Researcher: The target is 4a-hydroxytetrahydrobiopterin dehydratase from Alphaproteobacteria, possibly just one domain of it.

Target sequence: MAIAGWREENNAYVRDFKFADFSEAFAFLTRVAMLCEAHDHHAEITNIYNRVTLRLTTHDNGGISQRDEKLGNAINLLI

Starting binder, a 70-residue minibinder: MSERERAPERFRRRFVEELKEDAGDESEEVVERIASSARAYFEGGDTLVLEVEYENKSGDVLFIRTEMPQ

A model of the two together, with the target as the first chain:
Amino acid sequence: MAIAGWREENNAYVRDFKFADFSEAFAFLTRVAMLCEAHDHHAEITNIYNRVTLRLTTHDNGGISQRDEKLGNAINLLI
Amino acid sequence: MSERERAPERFRRRFVEELKEDAGDESEEVVERIASSARAYFEGGDTLVLEVEYENKSGDVLFIRTEMPQ
Repeated sequence: MAIAGWREENNAYVRDFKFADFSEAFAFLTRVAMLCEAHDHHAEITNIYNRVTLRLTTHDNGGISQRDEKLGNAINLLI
Repeated sequence: MSERERAPERFRRRFVEELKEDAGDESEEVVERIASSARAYFEGGDTLVLEVEYENKSGDVLFIRTEMPQ
């Protein structure tokens, strides 16, 4: 399994995003939160100023699953 | 209350407004549940932080931590 633009790290997909400012980063992270709800699968979202880090994993799988790949591909379409 | 004392609640409201903008009419209940899990506060004196820890019906936990520039 692999998703474009994401790296595998400690049994998770991780991607860092950089935006023009906080407002753009914040708008992105709230869209990610709602996308997670639509997919019934969640992410760890960390934002500092204009940067966002997303970490995707499946806890009941003990690591990466197809649900993470599907969510990551959907997230890629937001950018 | 001073401007500083009001900043955490303004940040929390900004988060809720952004979620509502992203949501369709059918997602209002989800927005309210996520919003009720959001907490904003100052950390280390000057850093305004918002955190969410929201468990959906499937047991998955949405975690958000965001730091707003001053």

What is the site like?

Modeller: The target offers a helix bearing F22, F26, T30, M34 and E37, a loop with D40 and H42, and a strand from A43 to I48. The binder's two helices lie against the target helix, and its third strand pairs with the target strand. All structures and binding effects here are computed, and only experiments could confirm them. Each step mutates the incumbent, the best design so far.

Researcher: Take R14K and L62A. R14, in the first helix, touches target F22 and F26 and hydrogen-bonds to S23. L62, in the third strand, meets target H42.

Modeller: Predicted binding is greatly reduced. K14 keeps only target F26, and although A62 still reaches H42, binder N56 loses its hydrogen bonds to that loop. Smaller side chains may loosen both ends of the interface.

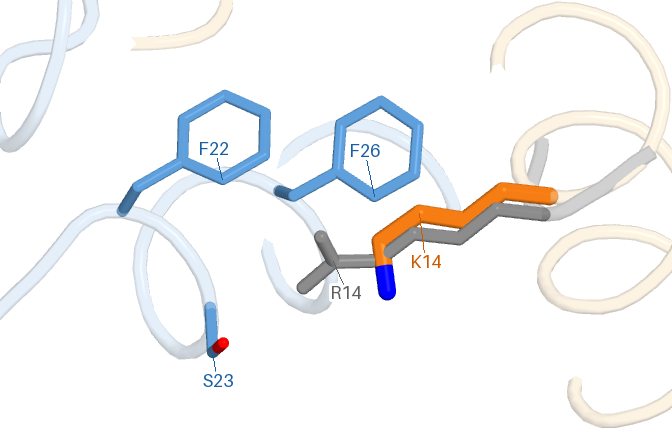
R14K beside target F22, S23 and F26, with the old side chain gray, the new one orange and target residues blue. In every panel, a dashed line is a polar contact in that particular model; only those that persist from model to model count as bonds in the text.

Researcher: What about V31I, S58D and I64L? V31, in the second helix, touches target M34, loop residue S58 hydrogen-bonds to target D40, and I64 rests against target I45.

Modeller: Computed binding goes down. L64 adds target L29, but I31 only grazes M34, and D58 puts a negative charge near D40. Replacing a hydrogen bond with repulsion is a plausible cause.

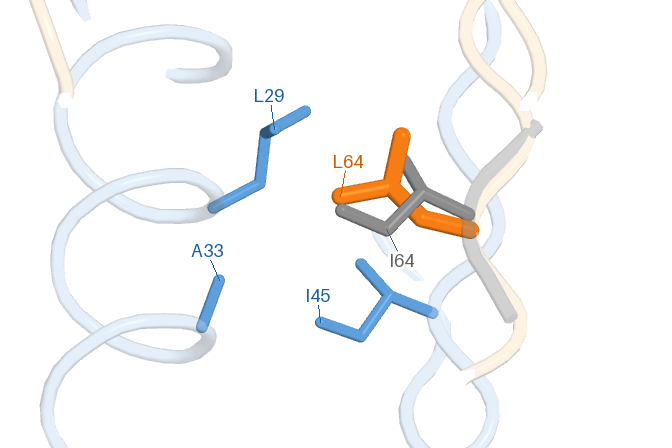
I64L with target L29, A33 and I45.

Researcher: And R14Q, L19Q and V61I? R14 meets target F22, S23 and F26, L19 lies against T30 and M34, and V61 skims H42 and A43.

Modeller: A large predicted loss, with no reliable placement of the binder. A polar glutamine may be ill suited to L19's largely nonpolar contact, but that is conjecture.

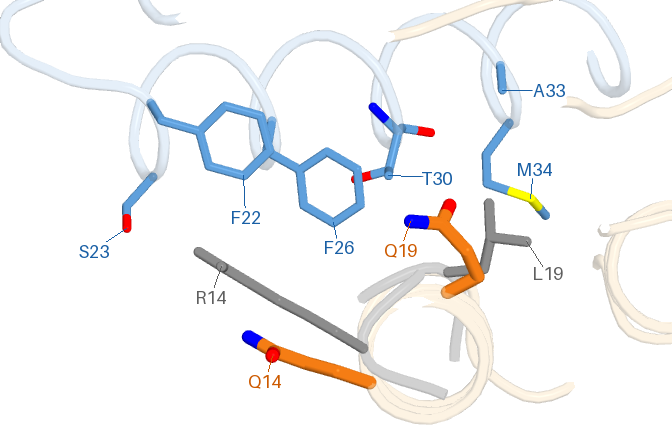
L19Q and R14Q laid onto the earlier pose, with target F22, S23, F26, T30 and M34.

Researcher: Now N56H, L62Y and F63V. N56 hydrogen-bonds to target D40 and H42, L62 touches H42, and F63 contacts E44 while its backbone pairs with A43 and I45.

Modeller: These are predicted to impair binding severely, and the pose is uncertain. New rings at 56 and 62 might crowd the target loop.

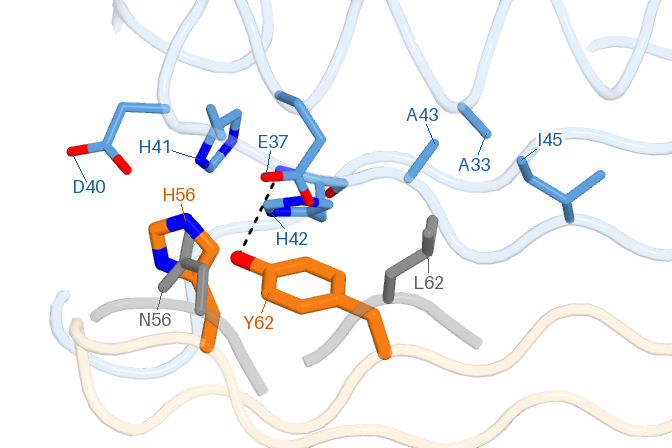
L62Y and N56H near target D40, H41 and H42.

Researcher: How do E18L, F63H and R65L fare? E18 lies across target F26, A27 and T30. F63 pairs with the target strand at A43 and I45, and R65 at I45 and N47.

Modeller: Computed binding falls sharply. L18 loses target A27, H63 loses A43 and E44, and L65 keeps its backbone bonds. Binder R14 also leaves target F22 and S23, so both helix and strand may sit less well.

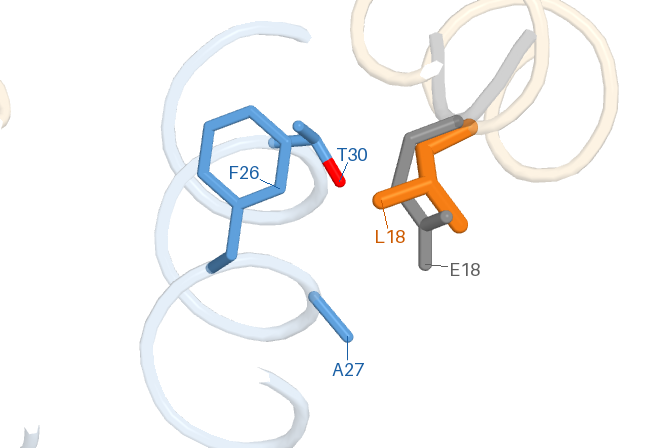
E18L with target F26, A27 and T30.

Researcher: Consider R65Q and M68W. R65 makes those backbone bonds to target I45 and N47, and M68 touches target F22.

Modeller: Predicted binding is much reduced, and no dependable complex emerges. Glutamine can make the same backbone bonds, so tryptophan's bulk is a suspect, though an unproven one.

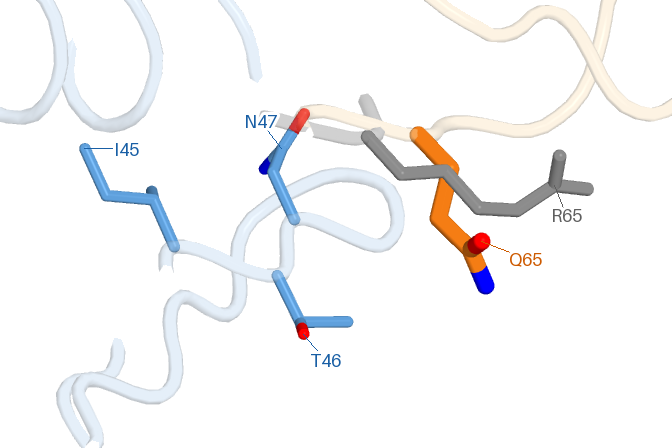
R65Q with target I45, T46 and N47.

Researcher: What if L62Y and I64L come together? The old residues touch target H42 and I45, respectively.

Modeller: The predicted loss is large. Both contacts survive and L64 adds target L29, but binder N56 leaves H42 and binder F63 loses its backbone bond to A43. Tyrosine may wedge that end of the strand pair apart.

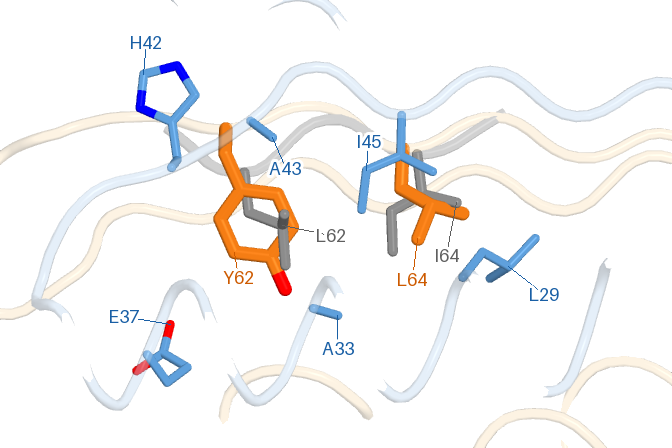
L62Y and I64L with target L29, H42, A43 and I45.

Researcher: Then L19I, D60L and E67L. L19 touches target T30 and M34. D60 meets target H42 and forms a salt bridge with target R67. E67 contacts target I48 and pairs with the backbone of N47 and Y49.

Modeller: They are predicted to impair binding. I19 keeps its contacts, but L60 merely brushes target H42 and L67 hardly reaches Y49. The salt bridge and the far end of the strand pairing are gone, which could account for it.

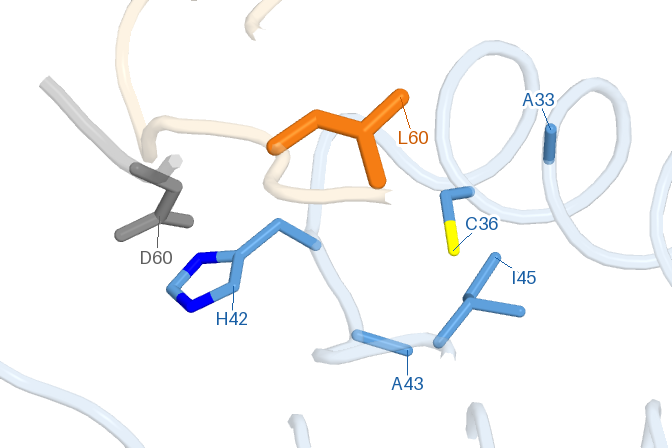
D60L, with the old binder laid onto the new pose, near target H42 and A43.

Researcher: What of D22W and N56H? D22 hydrogen-bonds to target T30 and the R31 backbone, and touches M34. N56 bonds to target D40 and H42.

Modeller: Computed binding drops. W22 spreads over target R31, M34 and L78 without those hydrogen bonds, and H56 bonds only to D40. Binder D60 also loses its salt bridge. The added nonpolar surface apparently fails to repay the polar losses.

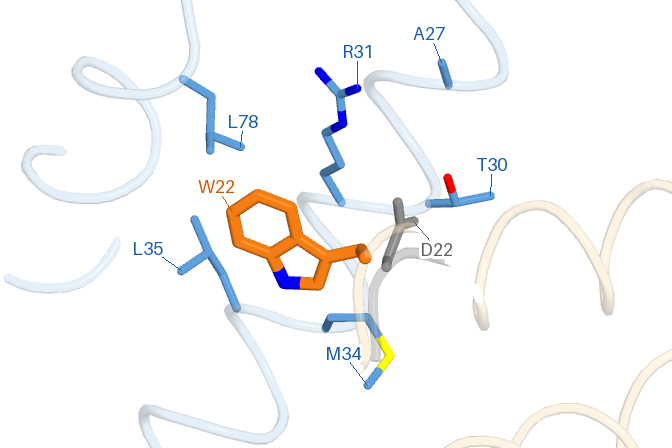
D22W with target T30, R31, M34 and L78.

Researcher: How about R65P and E67I? Between them, the old residues pair with the backbone of target I45, N47 and Y49.

Modeller: Predicted binding is greatly reduced, with no trustworthy pose. Proline has no backbone NH to donate, so it probably interrupts the pairing, although I67 may contribute.

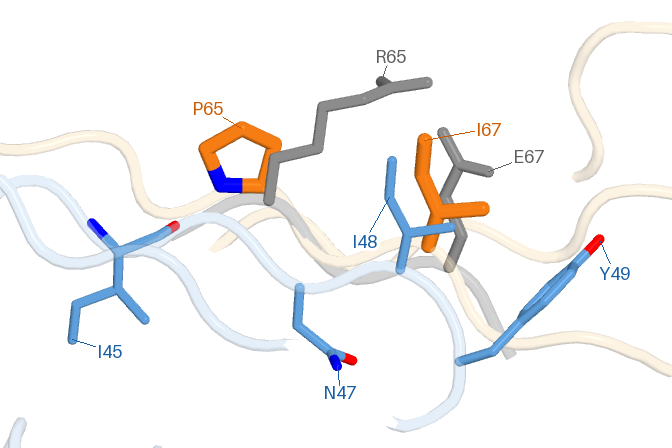
E67I and R65P laid onto the earlier pose, with target I45, N47, I48 and Y49.

Researcher: Take V31Y and Y54N. V31 touches target M34, and Y54, in the second strand, leans on target E37.

Modeller: Computed binding goes far down. Y31 finds no lasting partner, and N54 shifts to target D40 and H42. Binder F11, R14 and D22 all shed contacts, suggesting that the changes disturb how the first helix sits.

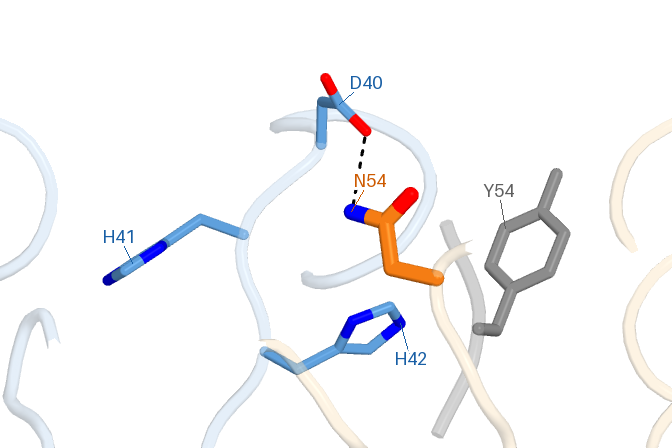
Y54N, with the old binder laid onto the new pose, near target D40, H41 and H42.

Researcher: And D22N, D60R and T66V? D22 bonds to target T30 and the R31 backbone, D60 touches target H42 and bridges to R67, and T66 hydrogen-bonds to target N47.

Modeller: Predicted binding is improved, and all three are carried forward. N22 hydrogen-bonds to target T30 and R31. R60 bonds to the target D40 backbone, though its charge is near target R67. V66 contacts target F22, F26, L29 and N47, while binder L62 now meets A33 and C36. Valine swaps threonine's hydroxyl for a methyl, which plausibly suits that hydrophobic patch, but the credit cannot be divided.

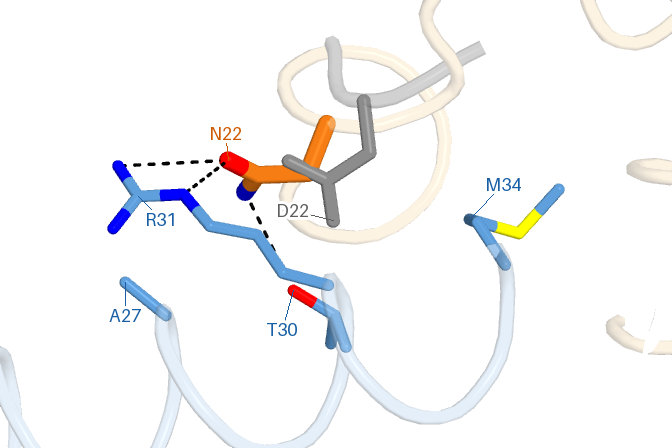
D22N with target A27, T30, R31 and M34.

Researcher: On that incumbent, what do R14W and I64W do? R14 still meets target F22, S23 and F26, and I64 meets I45.

Modeller: They bring a large predicted loss. W14 keeps both target phenylalanines but not S23, and W64 reaches F26, L29, A33 and I45. Yet binder F15 and E18 lose target T30, so the big rings may push the first helix aside.

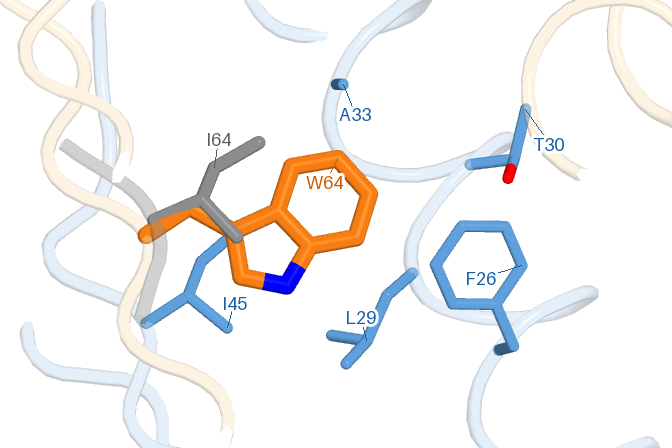
I64W with target F26, L29, T30, A33 and I45.

Researcher: Now F15L, E26N and L62V. F15 touches target F26 and T30, loop residue E26 lies along M34 and E37, and L62 meets A33 and C36.

Modeller: These are predicted to impair binding heavily. L15 keeps only target F26, N26 hydrogen-bonds to the M34 backbone but leaves E37, and V62 moves to H42. Binder F63 also loses its backbone bond to target I45. The shorter side chains probably underfill the interface.

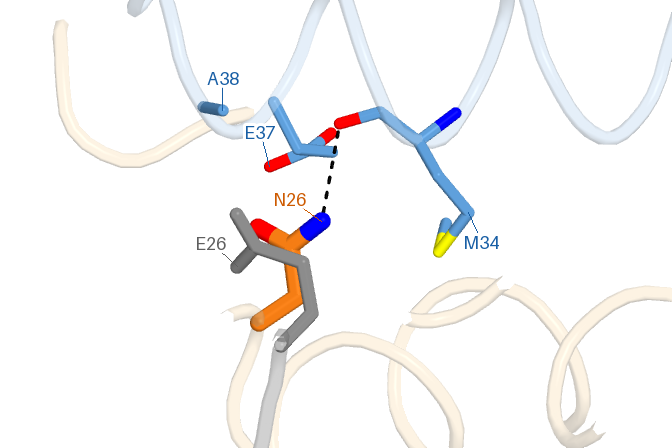
E26N with target M34, E37 and A38.

Researcher: What about F11L and Y54A? F11, in the first helix, touches target F22, and Y54 touches E37.

Modeller: Predicted binding is essentially unchanged, and the incumbent stays. L11 shifts to target F26, A54 makes no persistent contact, and binder R33 gains a salt bridge with target E37. Either the rings matter little or the new contacts compensate.

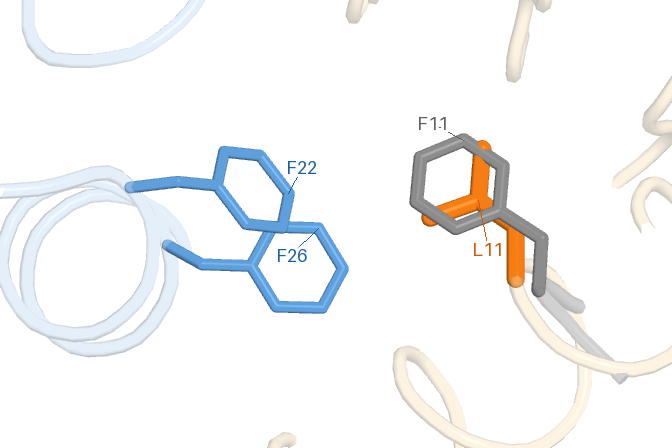
F11L with target F22 and F26.

Researcher: Consider E26F, Y54K and R65N. E26 touches target M34 and E37, Y54 touches E37, and R65 pairs with I45 and N47.

Modeller: Computed binding falls steeply, and the binder cannot be placed with confidence. Asparagine tends to be a poor strand former, but no contacts are available to test that explanation.

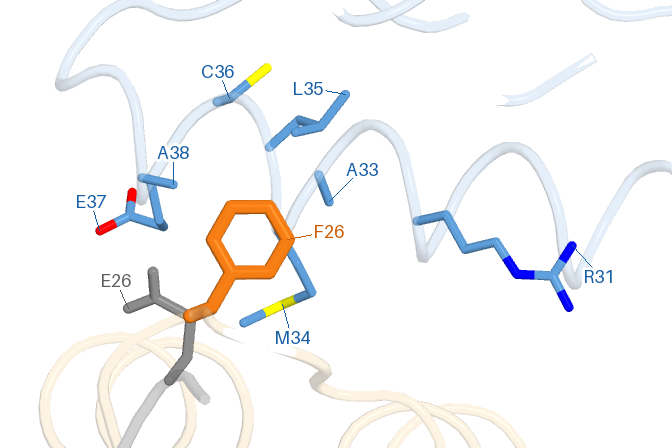
E26F laid onto the earlier pose, with target M34, E37 and A38.

Researcher: And R60E with E67H? Binder R60 bonds to the target D40 backbone, near target R67. Binder E67 touches target I48 and pairs with N47 and Y49.

Modeller: A large loss is predicted. E60 leaves target D40, but bonds to H41 and the H42 backbone and forms a salt bridge with R67. H67 keeps the pairing. These contacts look favorable and do not explain the result.

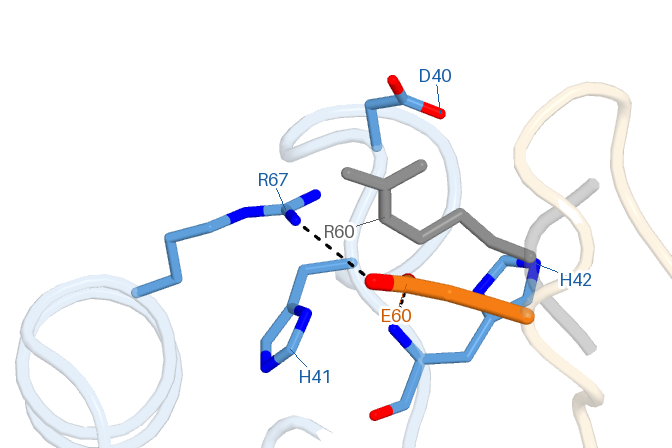
R60E with target D40, H41, H42 and R67.

Researcher: How do E26M, V30I and N56G fare? E26 meets target M34 and E37, V30 in the second helix touches E37, and N56 hydrogen-bonds to D40.

Modeller: Predicted binding is sharply reduced, without a credible pose. Glycine cannot make that side-chain bond and may loosen the binder's strand, though the other mutations could matter as much.

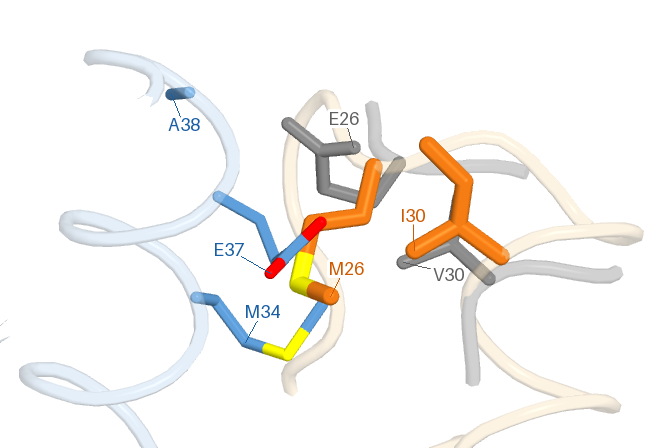
E26M and V30I laid onto the earlier pose, with target M34, E37 and A38.

Researcher: What of R14M and F63L? R14 touches target F22 and F26 and bonds to S23. F63 now pairs only with target I45.

Modeller: Computed binding goes up, and both are kept. M14 gives up target S23 but keeps F22 and F26. L63 pairs with target A43 and I45 and touches E44, and binder V61 gains a backbone bond to A43. A flexible, uncharged side chain may suit the aromatic patch, and the strand pairing may be firmer, but neither mutation appears alone.

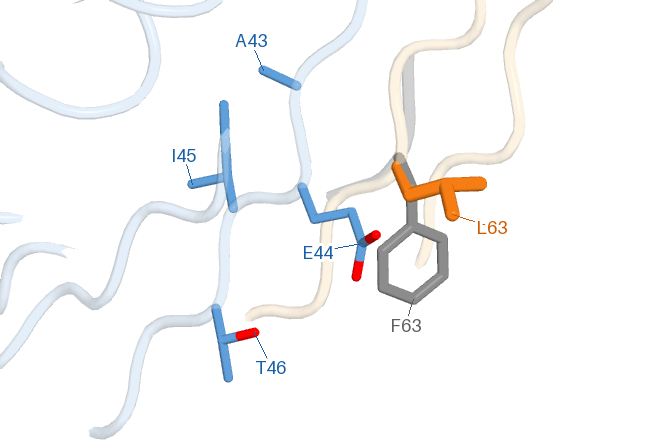
F63L with target A43, E44, I45 and T46.

Researcher: Which design is best overall?

Modeller: The one carrying R14M, D22N, D60R, F63L and T66V. Its predicted binding is greatly improved over the start, and its modelled interface is confident.

Final sequence: MSERERAPERFRRMFVEELKENAGDESEEVVERIASSARAYFEGGDTLVLEVEYENKSGRVLLIRVEMPQ

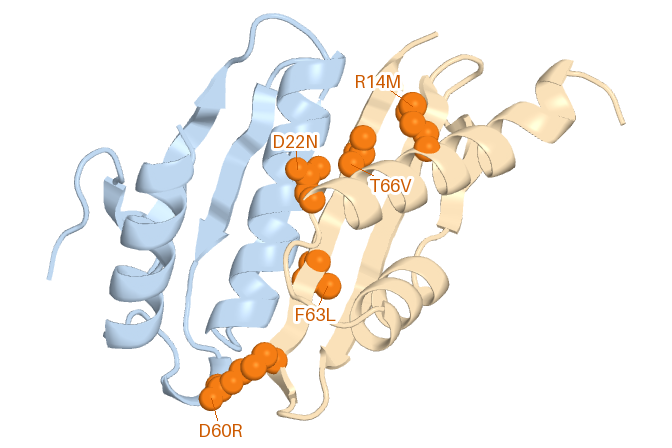
The final complex, with the target pale blue, the binder pale orange and side chains that differ from the start as orange spheres.

Researcher: So what does this target want from a binder?

Modeller: Mutations always come in groups, so the lessons for each position are inferences. The predictions favor continuous backbone pairing between binder positions 61 to 67 and target A43 to Y49. They favor nonpolar side chains, such as binder M14, F15 and V66, over target F22 and F26, with L62 against target A33 and C36 and I64 against I45. Polar partners suit the margins: binder N22 at target T30, and N56, S58 and R60 at target D40. The rings at binder 11 and 54 seem more dispensable.

They disfavor proline in the pairing strand, an acid facing target D40, tryptophan at binder 64 or 68, and either shrinking or enlarging L62. Every variant replacing binder E26, N56, R65 or E67 also loses predicted binding. Extra contacts or a new salt bridge are not enough in themselves, and the predictions favor side chains that fit while leaving the helices and paired strand seated.